Researcher: The target is a lipocalin-like domain-containing protein from Bacteroidota, possibly just one domain of it. Its site combines strands, loops and helical segments.

Target sequence: MRGFGVFIVVMTTFISCNLSNKKQIENLKETGNNLEGTWKLVYGEIRENDSVVVRDLSKADFIKIINKSHFAFFNQKPKTSEGFYAGAGTYELKGEDYIETLEFIGADNLRNHKFPFKITIKGDSLIQTGLEEIKEAGLKRYIVEKYIRIGYENQINRLN

The starting binder is a nanobody: EVQLVESGGGVVQPGGSLRLSCAASGFSISFYTMYWYRQAAGIERELIARIKPDGGTNYVDSVKGRFTISRDNSENTMYLQMNSLRAEDTGLYYCAAQLQSGGVGDDPDYWGQGTLVTVSS

The predicted pose of the binder on its target:
Amino acid sequence: MRGFGVFIVVMTTFISCNLSNKKQIENLKETGNNLEGTWKLVYGEIRENDSVVVRDLSKADFIKIINKSHFAFFNQKPKTSEGFYAGAGTYELKGEDYIETLEFIGADNLRNHKFPFKITIKGDSLIQTGLEEIKEAGLKRYIVEKYIRIGYENQINRLN
Amino acid sequence: EVQLVESGGGVVQPGGSLRLSCAASGFSISFYTMYWYRQAAGIERELIARIKPDGGTNYVDSVKGRFTISRDNSENTMYLQMNSLRAEDTGLYYCAAQLQSGGVGDDPDYWGQGTLVTVSS
Repeated sequence: MRGFGVFIVVMTTFISCNLSNKKQIENLKETGNNLEGTWKLVYGEIRENDSVVVRDLSKADFIKIINKSHFAFFNQKPKTSEGFYAGAGTYELKGEDYIETLEFIGADNLRNHKFPFKITIKGDSLIQTGLEEIKEAGLKRYIVEKYIRIGYENQINRLN
Repeated sequence: EVQLVESGGGVVQPGGSLRLSCAASGFSISFYTMYWYRQAAGIERELIARIKPDGGTNYVDSVKGRFTISRDNSENTMYLQMNSLRAEDTGLYYCAAQLQSGGVGDDPDYWGQGTLVTVSS
């Protein structure tokens, strides 16, 4: 009876450990949500004072990189560094509610501003919309941004 | 009402100097990257200088060393000091403002009406 109980405990321990590891891997995949990735801006629109301005993206290369806790964006012009800017911070995601806190930015007075947005993700497409309001700056405008996912898959496909 | 109003343009001889001003109302320039553009007759508007909220500056090669961009956030005004002026500096000078908060591409949000600079002997 002692040896039989020891074998049962050992076998149970091995089975539980393997199942726990598989569950942790599956949970990591689930928390590695649809938002994480590298996103290229393909449409931008600003609505302010009854005006709508659609951005000319032929003059800008804008990407956003999002991991589990942080976002970073980069903007540059195709043939010059004169338009280069970047920023980063943390985000909170609850359903479609996507709140950015801007923590790394060239304007000191923008640091720690929160921007409440809505997001919709459909496969490799991301739509981000919301009010950009900074009362001290006199800024109040509604933005619509559409992104496509880019990244590692394109590089793998090129190698194949 | 958001406005950018340029002033200080005029007629000057080659080698002379001018100081342009860009007064903003309806918003605080302290949050914005500020730009100077110029447009010669028959040519597209070109960026010549910028100043970021942190004070960092950039110039195109044709004006570097001759032009100095600066800002006074307490006066809500940007400046362009132009020295050693040349005939090719003749044109309409515009100020512009852009919030670089991480949203939209590289187009300025606000533009002024322009001030004329003529460099002739």

Modeller: All structures and binding outcomes here are computed predictions, not laboratory measurements. Numbering runs sequentially along each chain, without an antibody scheme. Each mutant is made from, and compared with, the baseline, meaning the best design so far.

Researcher: Is p.Ser28Trp, in CDR1, a gain-of-affinity substitution?

Modeller: No, predicted affinity falls. Ser28 makes a backbone hydrogen bond with target Ala137, whereas the mutant has no reliable pose. The bulky ring may disturb that close approach.

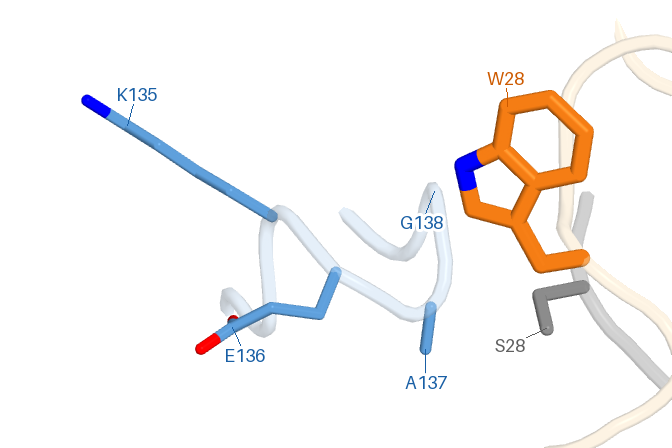
p.Ser28Trp near target Glu136 and Ala137, with the old side chain gray, the new one orange and target residues blue. The close-ups each come from a single predicted structure, whose polar contacts are dashed; the description keeps to bonds found in a majority of the models.

Researcher: Could p.Gln100Met, in CDR3, weaken the interaction?

Modeller: Yes, it is predicted to. Gln100 rests against target Tyr85, but the mutant cannot be placed with confidence. Methionine is similarly long, so the lost polarity may matter.

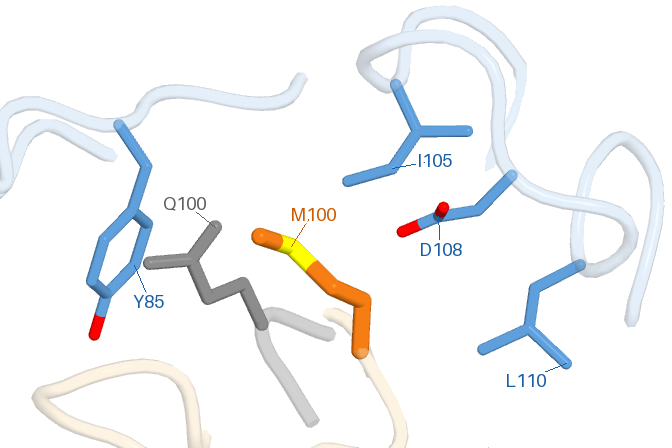
p.Gln100Met beside target Tyr85 and Ile105.

Researcher: Quick check on p.Phe27Trp, in CDR1: gain, loss or wash?

Modeller: A predicted gain, and it becomes the baseline. Phenylalanine only grazes target Ala137 and Gly138, and tryptophan adds a brush with Glu136. Such faint contacts don't explain the improvement.

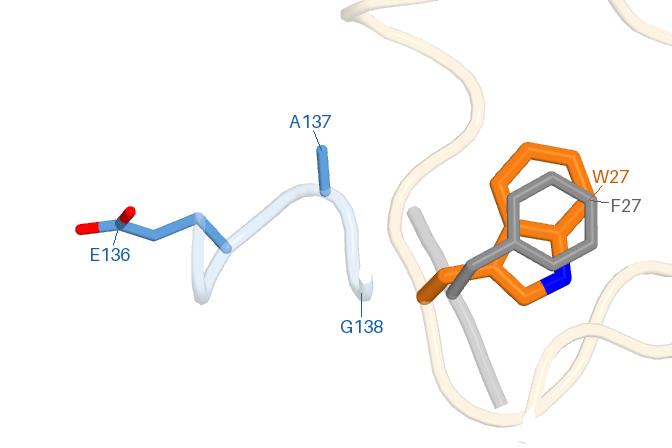
p.Phe27Trp near target Glu136, Ala137 and Gly138.

Researcher: Does p.Phe31Thr, in CDR1, undermine what the baseline does well?

Modeller: Yes, severely, in the predictions. Phe31 lies against target Asn109, Leu110, Ile134, Glu136 and Ala137. Threonine, probably too small and polar for that patch, leaves no dependable pose.

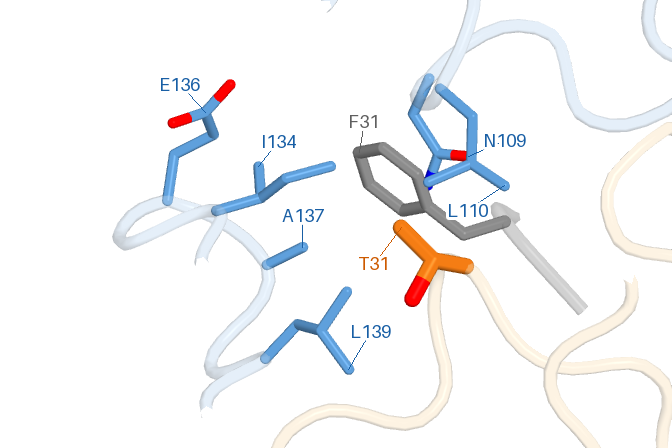
p.Phe31Thr among target Asn109, Leu110 and Ile134.

Researcher: Does p.Gln100Arg improve binding?

Modeller: No, predicted binding is far worse. Glutamine's contact with target Tyr85 gives way to an uncertain pose, perhaps because arginine's length or positive charge fits poorly.

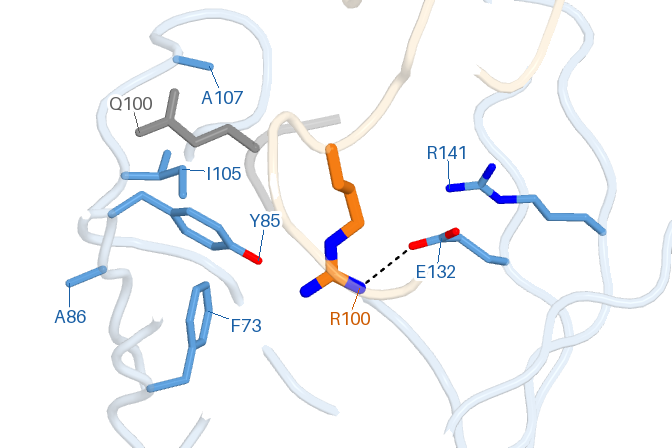
p.Gln100Arg with target Tyr85, Glu132 and Arg141.

Researcher: Does binding get worse or better with p.Gln100Leu?

Modeller: Far worse, as modelled. Again no trustworthy pose emerges, suggesting that hydrophobicity cannot replace what glutamine offers beside target Tyr85.

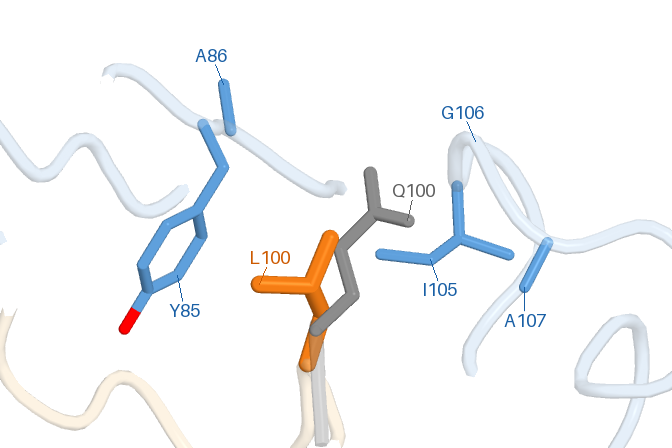
p.Gln100Leu near target Tyr85 and Ile105.

Researcher: Does p.Trp27Leu raise affinity?

Modeller: No, computed affinity is about unchanged, so Trp27 stays. Leucine also just skims target Ala137 and Gly138, while binder Ser28 gains a backbone hydrogen bond to Ala137. A large ring seems unnecessary here.

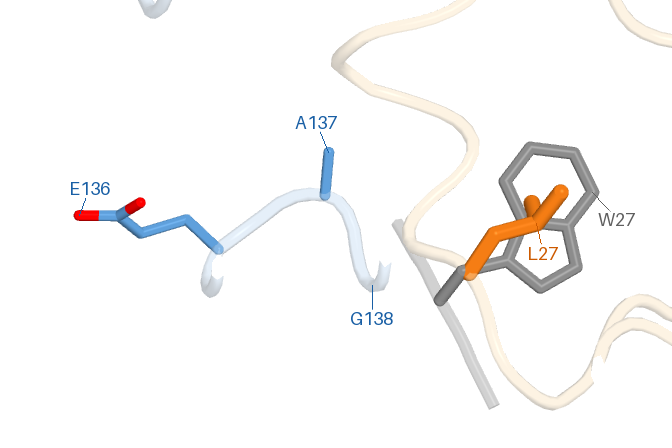
p.Trp27Leu beside target Ala137 and Gly138.

Researcher: Could p.Tyr32Val, in CDR1, weaken the interaction?

Modeller: Yes, weaker binding is expected. Tyr32 presses on target Ala137 and hydrogen-bonds to its backbone. Valine lacks both the reach and the hydroxyl, which may explain why its pose is uncertain.

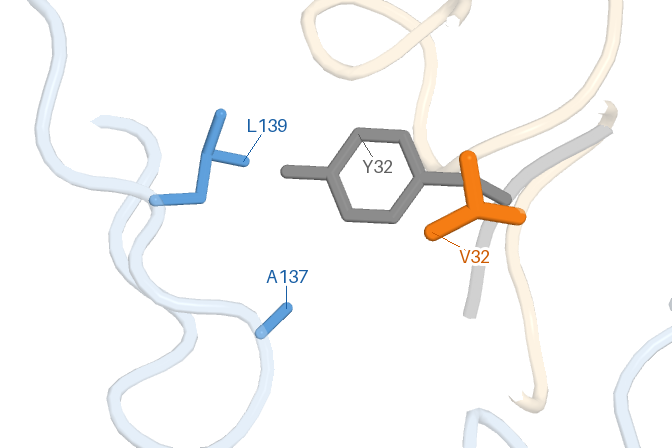
p.Tyr32Val, laid onto the earlier design's pose, near target Ala137 and Leu139.

Researcher: And p.Ser101Ile, in CDR3: gain, loss or wash?

Modeller: A large predicted gain, and the new baseline. Serine hardly reaches target Phe73, Leu102, Ile105, Leu110, Phe115 and Glu132. Isoleucine settles against Phe115, plausibly filling a mostly hydrophobic pocket. Binder Trp27 now packs against target Ala137, and binder Gly102 and Gly103 gain backbone hydrogen bonds to target Tyr85 and Glu145, respectively.

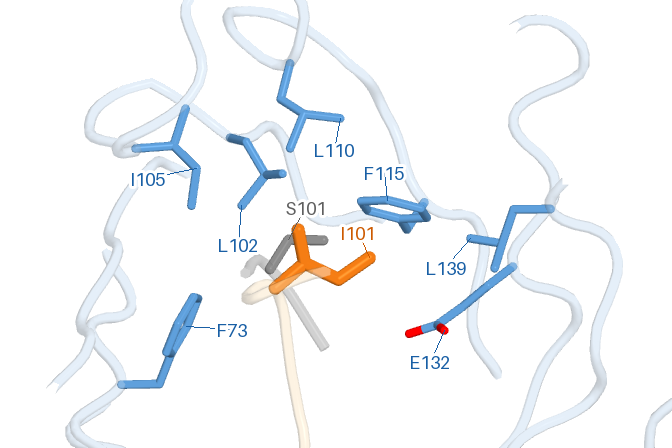
p.Ser101Ile among target Phe73, Leu102 and Phe115.

Researcher: Does p.Asp109Gly + p.Tyr110Phe, in CDR3, undermine the baseline?

Modeller: Yes, predicted binding drops sharply. Glycine gives up aspartate's salt bridges to target Arg55 and Arg141. Phenylalanine loses tyrosine's hydrogen bond and packing with target Glu48, merely brushing Gly138. Binder Asp106 also stops packing against target Lys77. The lost polar contacts probably matter, but neither mutation can be blamed alone.

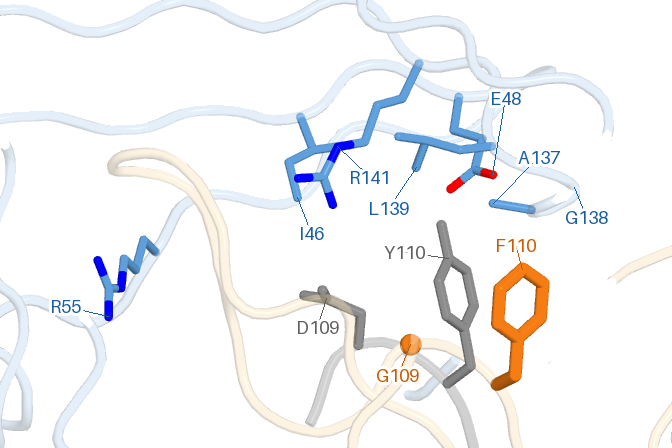
p.Asp109Gly + p.Tyr110Phe with target Glu48, Arg55 and Arg141.

Researcher: Does p.Leu99Ile + p.Gly103Ala, also in CDR3, improve binding?

Modeller: Yes, it is predicted to, and both carry forward. Ile99 keeps leucine's contact with target Leu139. Ala103 retains a backbone hydrogen bond to target Arg55 and trades another, to Glu145, for packing against Phe62 and Glu145. Binder Ile101 adds contacts with target Leu102, Leu110 and Glu132. The loop may sit more snugly, though the credit belongs to the pair.

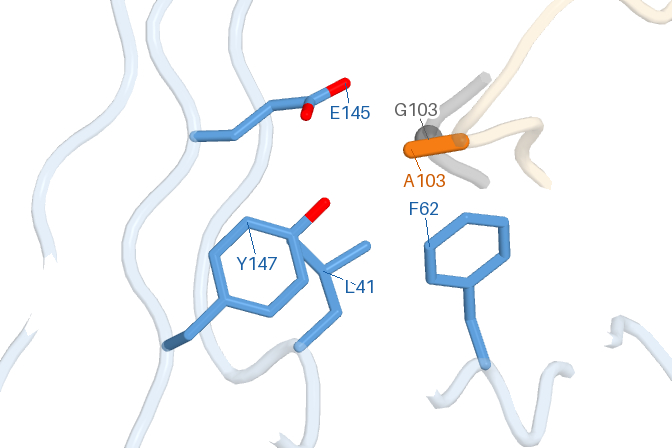
p.Gly103Ala beside target Phe62 and Glu145.

Researcher: Is binding worse or better with p.Phe31Met?

Modeller: Worse, by prediction. Methionine still meets target Asn109, Leu110, Ile134 and Glu136, but loses Ala137. A flexible chain may cover this patch less well than a flat ring.

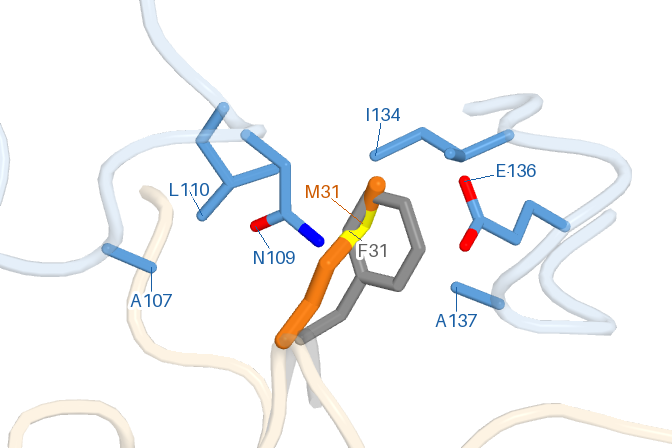
p.Phe31Met among target Leu110, Ile134 and Ala137.

Researcher: Does p.Gln100Glu + p.Val104Leu, in CDR3, bring a gain in affinity?

Modeller: No, modelled affinity is similar, and the baseline stands. Glutamate, shaped like glutamine, stays against target Tyr85. Leu104 joins it there, whereas valine only grazed target Arg55, Leu57, Ala60 and Asn75. Binder Ile101 loses its packing with target Leu102, so effects may cancel.

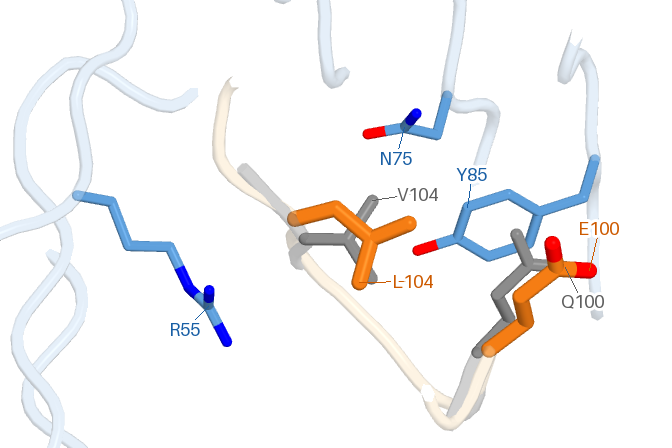
p.Gln100Glu + p.Val104Leu near target Arg55, Asn75 and Tyr85.

Researcher: Could p.Phe31Leu weaken the interaction?

Modeller: Yes, the predicted loss is large. Leucine keeps target Asn109, Leu110 and Ala137 but loses Ile134 and Glu136, apparently failing to span the patch.

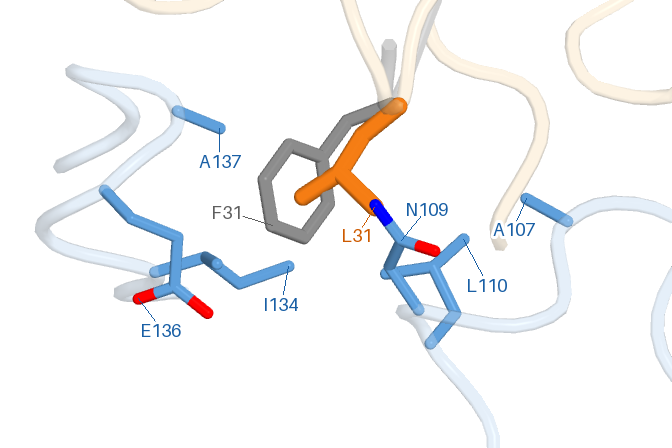
p.Phe31Leu with target Leu110, Ile134 and Glu136.

Researcher: Gain, loss or wash for p.Ile101Arg?

Modeller: A predicted loss. Arginine forms salt bridges with the target's Glu100 and Glu132, keeps Leu102 and Phe115, and reaches Phe117, but gives up Leu110. Binder Ile99 picks up that contact, while binder Asp106 loses its packing with target Lys59. Burying a charge may cost more than the salt bridges repay.

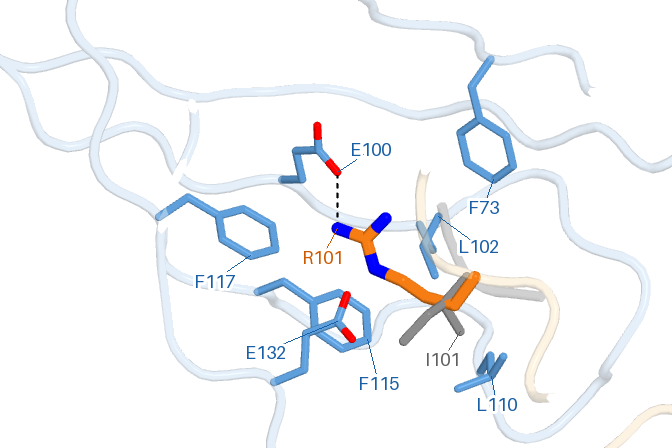
p.Ile101Arg among target Glu100, Phe115 and Glu132.

Researcher: Does p.Phe31Tyr undermine the baseline?

Modeller: No, it keeps pace in the predictions, and Phe31 stays. Tyrosine preserves the ring's contacts and adds a hydrogen bond to target Glu136, without evident benefit.

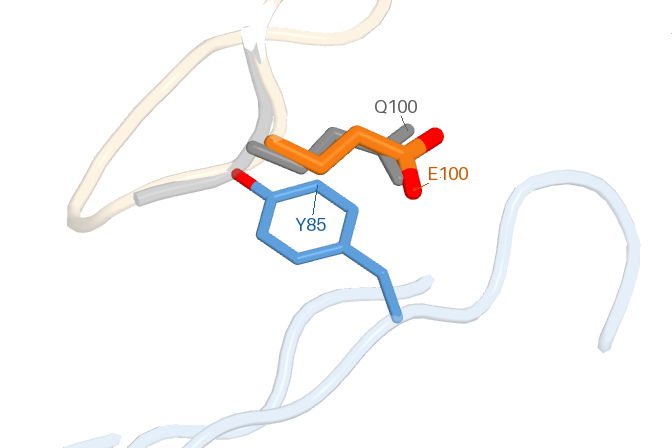
p.Gln100Glu beside target Tyr85.

Researcher: Does p.Trp27Phe + p.Gln100Glu improve binding?

Modeller: No, predicted binding worsens. Glu100 keeps the contact with target Tyr85, but Phe27 only skims target Ala137, where tryptophan packed. Binder Tyr32 loses its hold on Ala137 and Ser28 its backbone bond to target Glu136, although binder Ser30 gains one to target Asn109. A loosened CDR1 would fit the earlier comparison at position 27, though glutamate may contribute. Unlike p.Phe31Tyr, this pair falls behind the baseline.

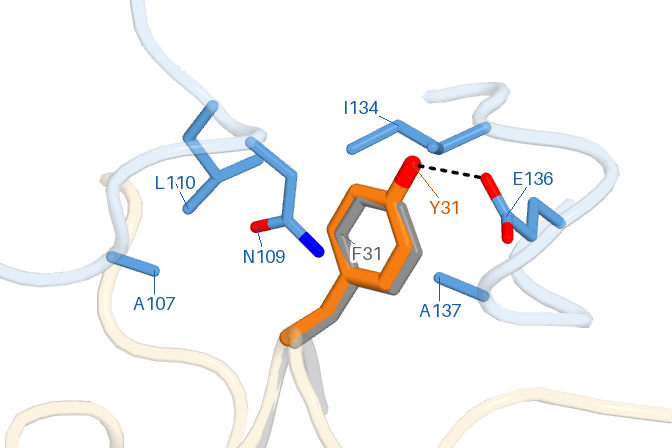
p.Phe31Tyr near target Leu110, Ile134 and Glu136.

Researcher: Does binding get worse or better with p.Ser30Leu + p.Ala103Asp, in CDR1 and CDR3?

Modeller: Far worse, as computed. Leu30 loses serine's hydrogen bond to target Asn109. Asp103 swaps alanine's contacts for a backbone bond to target Tyr85 and a salt bridge with Arg141, but sits near Glu132 and Glu145, which probably repel it. Binder Tyr110 also loses packing with target Glu48. The mutations' effects cannot be separated.

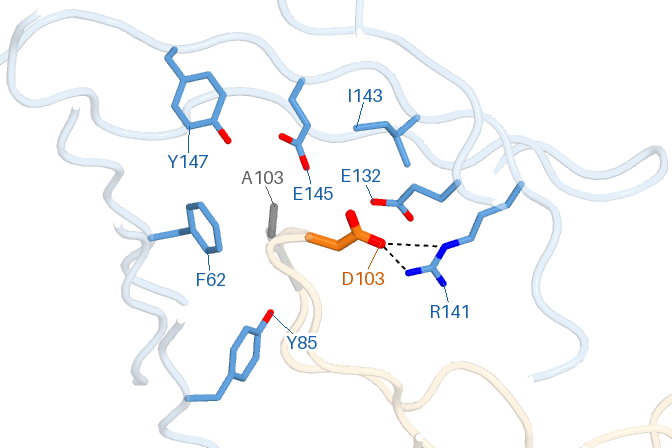
p.Ala103Asp among target Glu132, Arg141 and Glu145.

Researcher: Which design ranks highest overall?

Modeller: The one with p.Phe27Trp + p.Leu99Ile + p.Ser101Ile + p.Gly103Ala. It is predicted to bind far better than the start, with a confidently modelled interface.

Its sequence: EVQLVESGGGVVQPGGSLRLSCAASGWSISFYTMYWYRQAAGIERELIARIKPDGGTNYVDSVKGRFTISRDNSENTMYLQMNSLRAEDTGLYYCAAQIQIGAVGDDPDYWGQGTLVTVSS

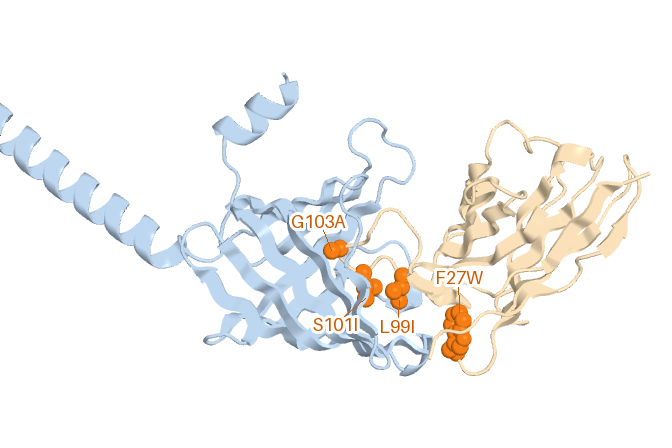
The final complex, with the target pale blue, the binder pale orange and side chains that differ from the start as orange spheres.

Researcher: What does this target want from a binder?

Modeller: The predictions favor a hydrophobic side chain at binder position 101, against target Phe115, and an aromatic ring at 31, spanning target Leu110 and Ile134. They favor Gln100 beside target Tyr85, Tyr32 at target Ala137, and Ile99 together with Ala103. Tryptophan leads phenylalanine at 27, with leucine comparable where tried. They also favor keeping binder Asp109 and Tyr110 as polar partners for target Arg55, Arg141 and Glu48.

They argue against tryptophan at 28, losing the ring at 31, methionine or leucine at 100, arginine at 100 or 101 and, less certainly, a negative charge at 103.